# Side-chain replacements in a minibinder against an Aspergillus YjgF-like protein

Target, a YjgF-like protein from Aspergillus: MPRATRTPVRAQNAPTPAPFLSQAIVVGDLIFCSGQLGVNPTTNQMVEGSIKERTKQIMLNLSAVLEAGGSSLRDAVKMNIYLANMDDFGAVNEVYDSFFEGARPARTCVAVKTLPKGSDVEIECIGAVTGVPKGASRL

Starting minibinder: SEFEGMTPAEKEEWKAIYRPYLPRFQRQLARVIARIEAGGGATPQDAEDHARRVENIAELREILAQ

This is the structural model for those sequences.
């Protein structure tokens, strides 16, 4: 079997990735996105306020990365949510669910000991590639 | 056009973003056609899937021809 081609993705409107990872990789018909924190892509700073504001920014960042790879939140198939404290489950779900219509993607939500930058929430996802990339930038 | 203000080198780097998607959507279209043939005709979902892949391929060909 020949080796599957992997396509790195860079989005204009998502936070600059660390040098040791890609924002996402497309392989076959799937896009695998790195986890996102609630970082404003313009300021490169964690958004202030409640976990709701950070969750909103995470979803916007994932949306930008997915679209840059030819996917979208509507095409998401799996979401993994990582919380510093499970007491935040309700607040995160309220914001998270507002980004979907119809069938929701499959999901895992777990609590973890710590997250990068002292964040209280991180989300990663996998999507289906269904469209021409939008908002991509050169690597 | 989409390439307004780009140098030739910038245009080629920009096109490189899109090139891998053409064979990807061509394979997706082939699978939809095979599904329709195996099922003895297109369902409404099959027709929608077919139309979307045809549109994606057409858009990519226009981009890459710039």

Every structure here was computed rather than measured, and the effect of each replacement was inferred from how a predictive model scored the interface.

## Step 1: R24I and Q28R

On the binder's first helix, R24 lay against target V26 and V129 and hydrogen-bonded to the G28 backbone. Binder Q28 hydrogen-bonded to target D29 and the V129 backbone.

Replacing both was expected to hurt, and the starting design remained the current lead. I24 only grazed the target, while R28 kept the backbone bond but lost the one to D29. Binder F25 also slipped off target V129 and V132. Neither replacement could be blamed individually.

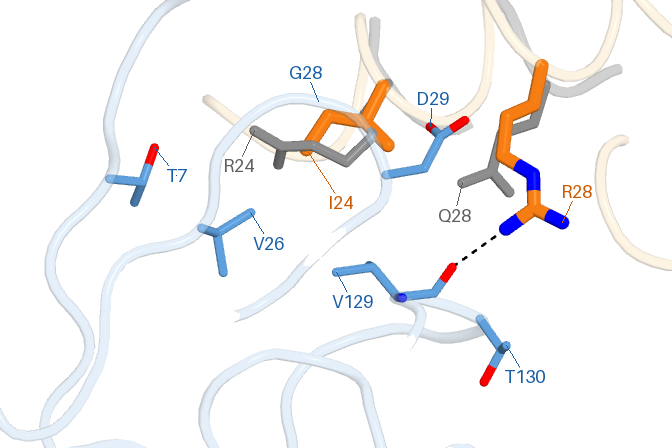
R24I and Q28R near target T7, V26, G28, D29, V129 and T130, with old side chains gray, new ones orange and target residues blue. In every panel, a dashed line is a polar contact in that particular model; the description keeps to bonds found in a majority of the models.

## Step 2: F25R

Binder F25, in the first helix, rested along the target loop from V129 to V132. Arginine here was far inferior by the score, and the model could not place the binder reliably. A flexible, charged side chain was probably a poor substitute for a flat ring on this uncharged stretch.

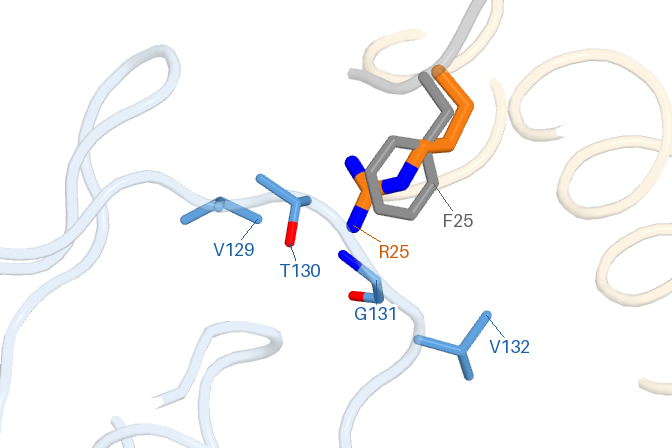
F25R, laid onto the earlier design's pose, beside target V129, T130, G131 and V132.

## Step 3: R24Q

This replacement removed the binder arginine that touched target V26, G28 and V129. The score was essentially unmoved, so R24 stayed. Glutamine leaned on target G28 and hydrogen-bonded to D29, suggesting that the positive charge was dispensable.

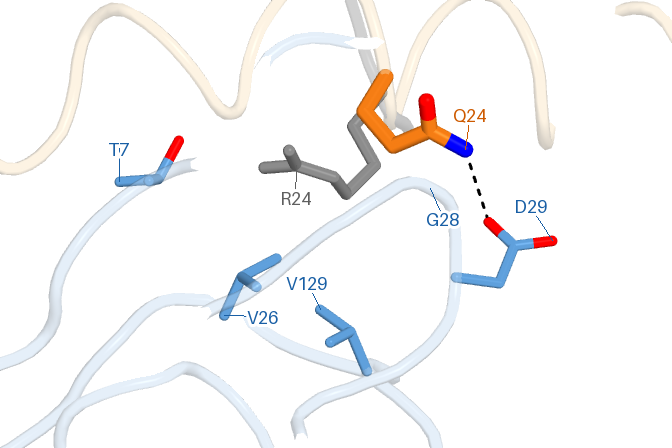
R24Q with target T7, V26, G28, D29 and V129.

## Step 4: E10A

Binder E10, early in the first helix, only brushed target R138. Alanine was expected neither to help nor to hurt, and was not kept. It made no lasting contact, and the glutamate had probably been too peripheral to matter.

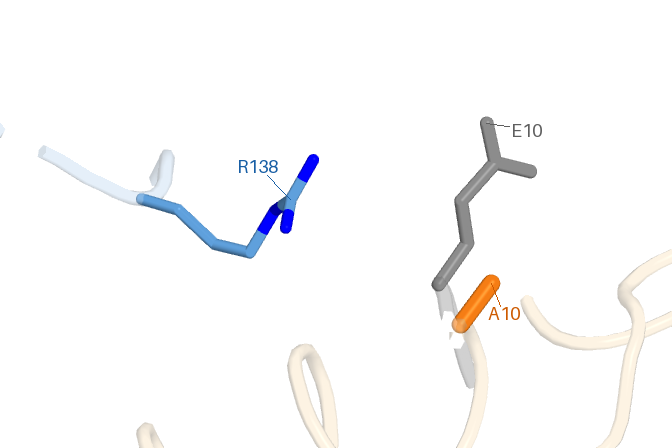
E10A near target R138.

## Step 5: F25N and E59G

Binder F25 covered target V129 to V132, and E59, on the second helix, pressed against V132. The pair was expected to hurt badly and was dropped.

N25 scarcely reached the loop, G59 made no stable contact, and binder Y18 lost target V132. Stripping cover from that valine was a plausible cause, though glycine could also have loosened the helix.

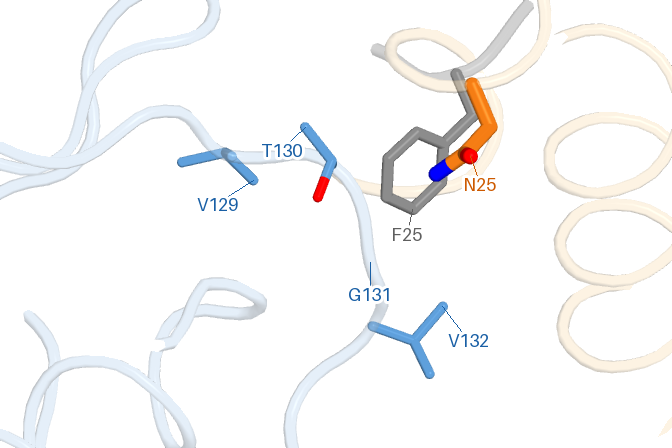
F25N beside target V129, T130, G131 and V132.

## Step 6: W14E and L60V

W14, on the binder's first helix, had no consistent partner, whereas L60, on the second, touched target V132. The double replacement proved superior by the score and became the current lead.

E14 formed a salt bridge with target R138, and V60 still met V132. Binder F25 now rested on just target G131 and V132. The new charge pair was an appealing explanation, but its effect was not separated from that of L60V.

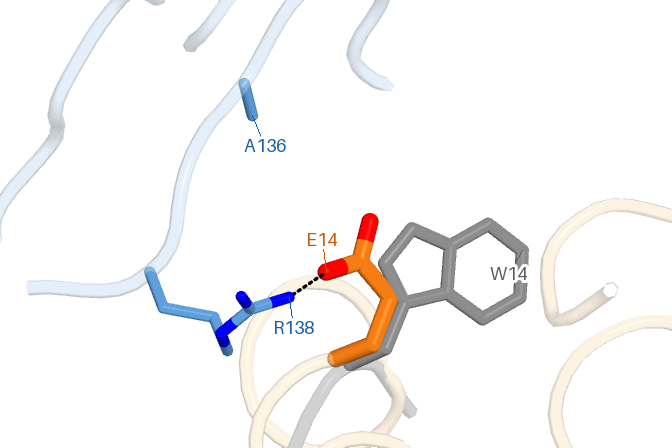
W14E near target A136 and R138.

## Step 7: F25H

In the current lead, the binder's F25 ring lay on target G131 and V132. Histidine was expected to hurt and was not adopted. It touched target T130 and G131 and hydrogen-bonded to the G131 backbone, but left V132. The polar bond apparently did not repay the lost hydrophobic contact.

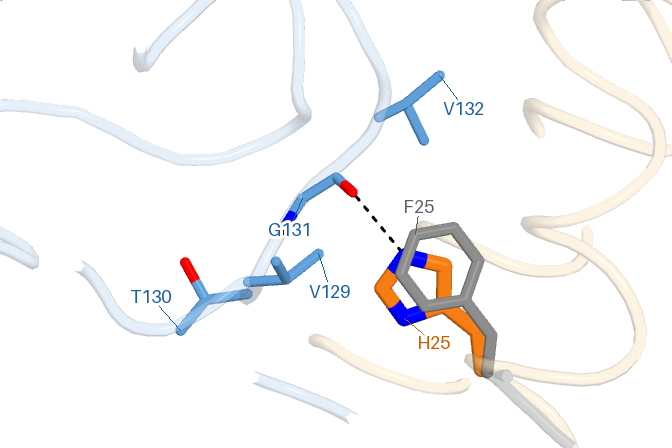
F25H against target V129, T130, G131 and V132.

## Step 8: P20L and P44G

Binder P20, within the first helix, lightly touched target T7, while P44, in the second, had no regular contact. By the score this variant was much inferior, and both prolines stayed.

L20 settled against target T7, but binder I17 lost target A136 and R138. Proline can bend a helix, so removing P20 may have repositioned I17, although P44G confounded that reading.

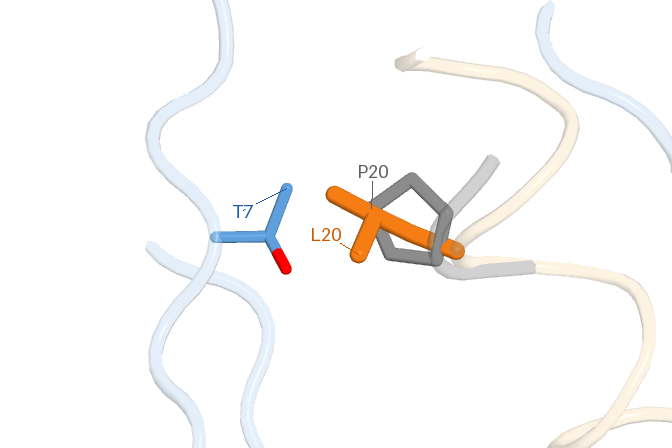
P20L beside target T7.

## Step 9: R24I

Binder R24 still contacted target V26 and V129 and bonded to the G28 backbone. Made alone, the isoleucine replacement was expected to help, and it joined the current lead.

I24 merely skimmed target V26, G28, D29 and V129, and binder Q28 lost its hydrogen bond to D29, so the contacts did not explain the gain. A nonpolar side chain may simply have suited the neighboring valines. The result cast suspicion on Q28R in step 1, though the background had since changed.

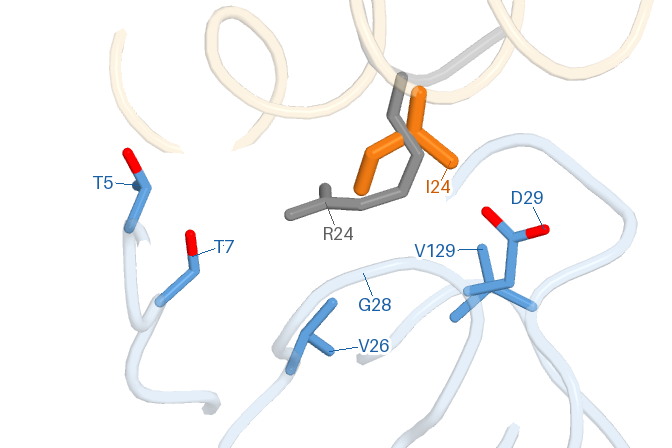
R24I with target T5, T7, V26, G28, D29 and V129.

## Step 10: E10Q and F25N

Binder E10 sat at the fringe of target R138, and F25 lay on target G131 and V132. Changing both gave a markedly inferior score, leaving the current lead in place.

Q10 held no contact, N25 only grazed target G131, and binder Y18 again lost target V132. Since E10A had been harmless, F25N was the likelier culprit.

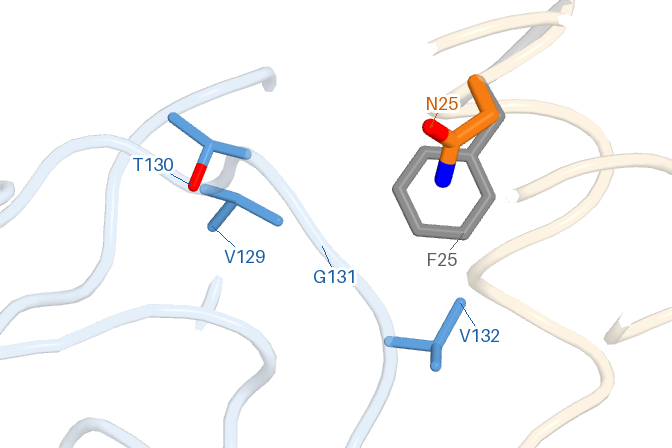
F25N near target V129, T130, G131 and V132.

## Step 11: P20I

By now binder P20 rested against target T7. Isoleucine was expected to hurt severely and was discarded. It kept the T7 contact, but binder I17 came away from target A136, S137 and R138. This echoed step 8 without a second replacement, supporting the idea that proline shaped the helix to reach the target's C-terminal tail.

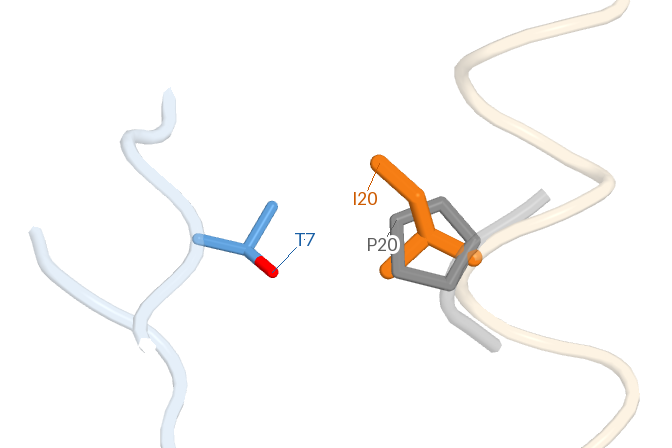
P20I beside target T7.

## Step 12: I24S

Binder I24 had only glancing contacts with target V26, G28, D29 and V129. Serine scored far below the current lead, so isoleucine stayed. S24 faintly touched G28 and D29 and reached neither valine, while binder Q28 regained its bond to D29. Even loose cover of the valines seemed to matter, and a small polar side chain could not supply it.

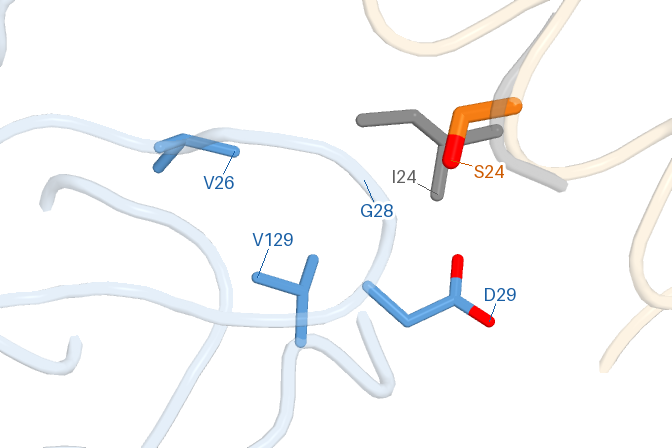
I24S with target V26, G28, D29 and V129.

## Step 13: R53L

R53, on the binder's second helix, made marginal contact with target T130. The leucine variant was superior by the score and took over as the current lead.

L53 had no persistent target contact, but binder R52 now hydrogen-bonded to the target's T130 backbone, and binder Q28 to target D29. Any benefit was probably indirect, perhaps from removing a charge beside R52. Each bond had also appeared in inferior variants, so neither guaranteed a gain.

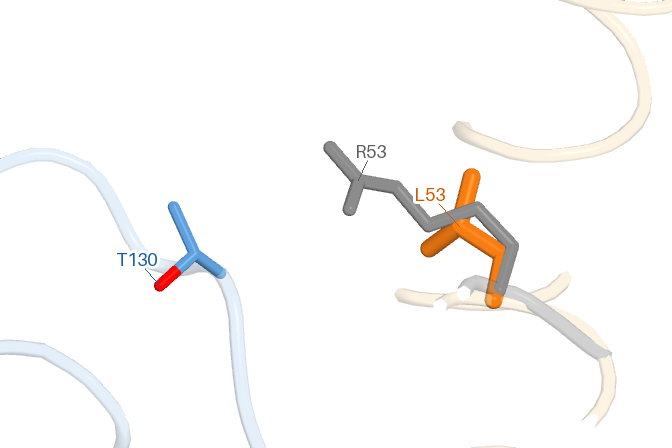
R53L near target T130.

## Step 14: I24L and I36V

Binder I24 skirted the target's V26 and V129 patch, while I36, farther along the first helix, had no steady partner. Together the replacements scored about level with the current lead and were not carried forward. L24 sat more firmly on target V129, and V36 stayed clear of the target. Either large aliphatic residue seemed acceptable at position 24.

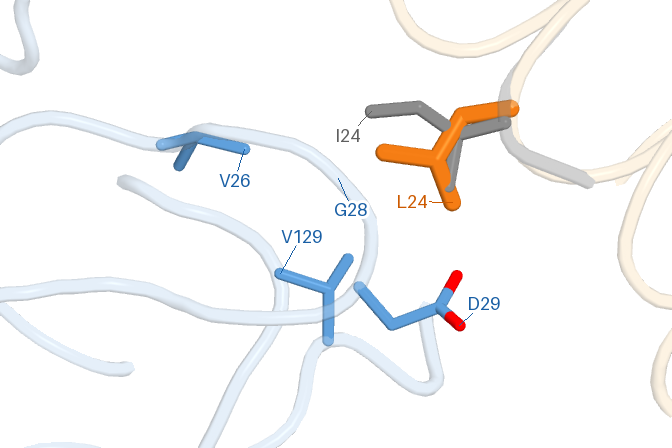
I24L with target V26, G28, D29 and V129.

## Step 15: F25L

Here leucine replaced the binder ring lying on target G131 and V132. It was expected to hurt greatly, and phenylalanine was retained. L25 touched only G131, and binder Y18 also lost V132. Hydrophobicity alone appeared insufficient. A flat ring probably mattered, consistent with histidine having cost less than the other replacements.

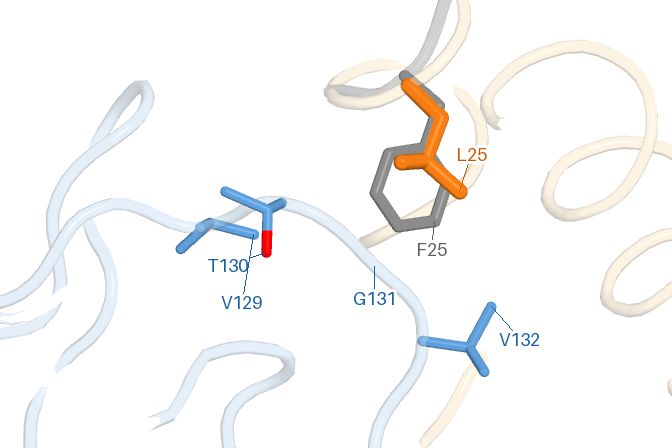
F25L against target V129, T130, G131 and V132.

## Step 16: Y18L

Binder Y18, in the first helix, spanned target V132 and P133. Leucine came out inferior by the score and was not kept. It held P133 but lost V132, presumably for lack of reach, and a new hydrogen bond from binder E13 to the target's R138 backbone did not compensate.

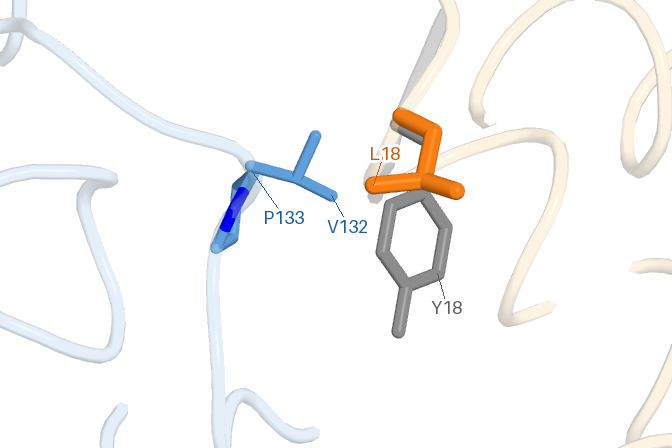
Y18L beside target V132 and P133.

## What the predictions favor

The best design came from step 13 and carried W14E, R24I, R53L and L60V. It was far superior to the start by the score, with a confidently predicted interface.

Final sequence: SEFEGMTPAEKEEEKAIYRPYLPIFQRQLARVIARIEAGGGATPQDAEDHARLVENIAEVREILAQ

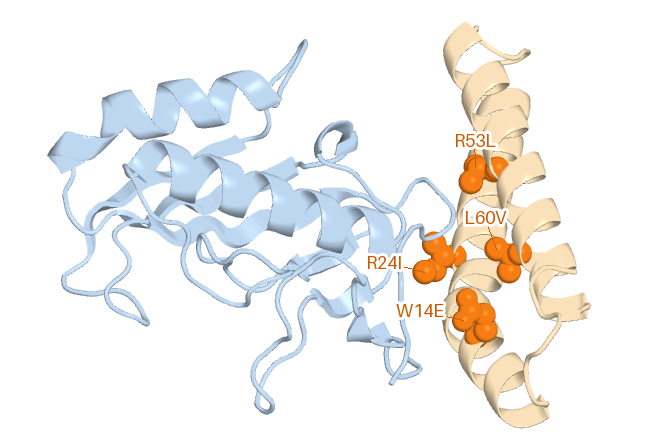
The whole final complex, with the target pale blue, the binder pale orange and side chains that differ from the start as orange spheres.

The predictions favored thorough cover of the target loop around V132. Binder F25 and Y18 supplied aromatic rings there, with N56, E59 and V60 closing in from the second helix. Binder Y21, never varied, lay on target G69, V129 and P133.

Proline was preferred at binder position 20, apparently keeping I17 against target A136 to R138. Position 24 favored a large aliphatic side chain, and position 53 leucine over arginine. Glutamate at 14 was compatible with target R138, though its salt bridge was not evident in the final model.

Polar contacts framed this core. Binder Q28 and R31 engaged target D29, while binder Y21, Q28, R52 and N56 hydrogen-bonded to the target backbone at G69, V129 and T130.

The predictions argued against giving up either ring at binder positions 18 and 25, replacing P20 with a branched aliphatic residue, shrinking position 24 to serine, or trading hydrophobic cover of target V132 for an extra hydrogen bond.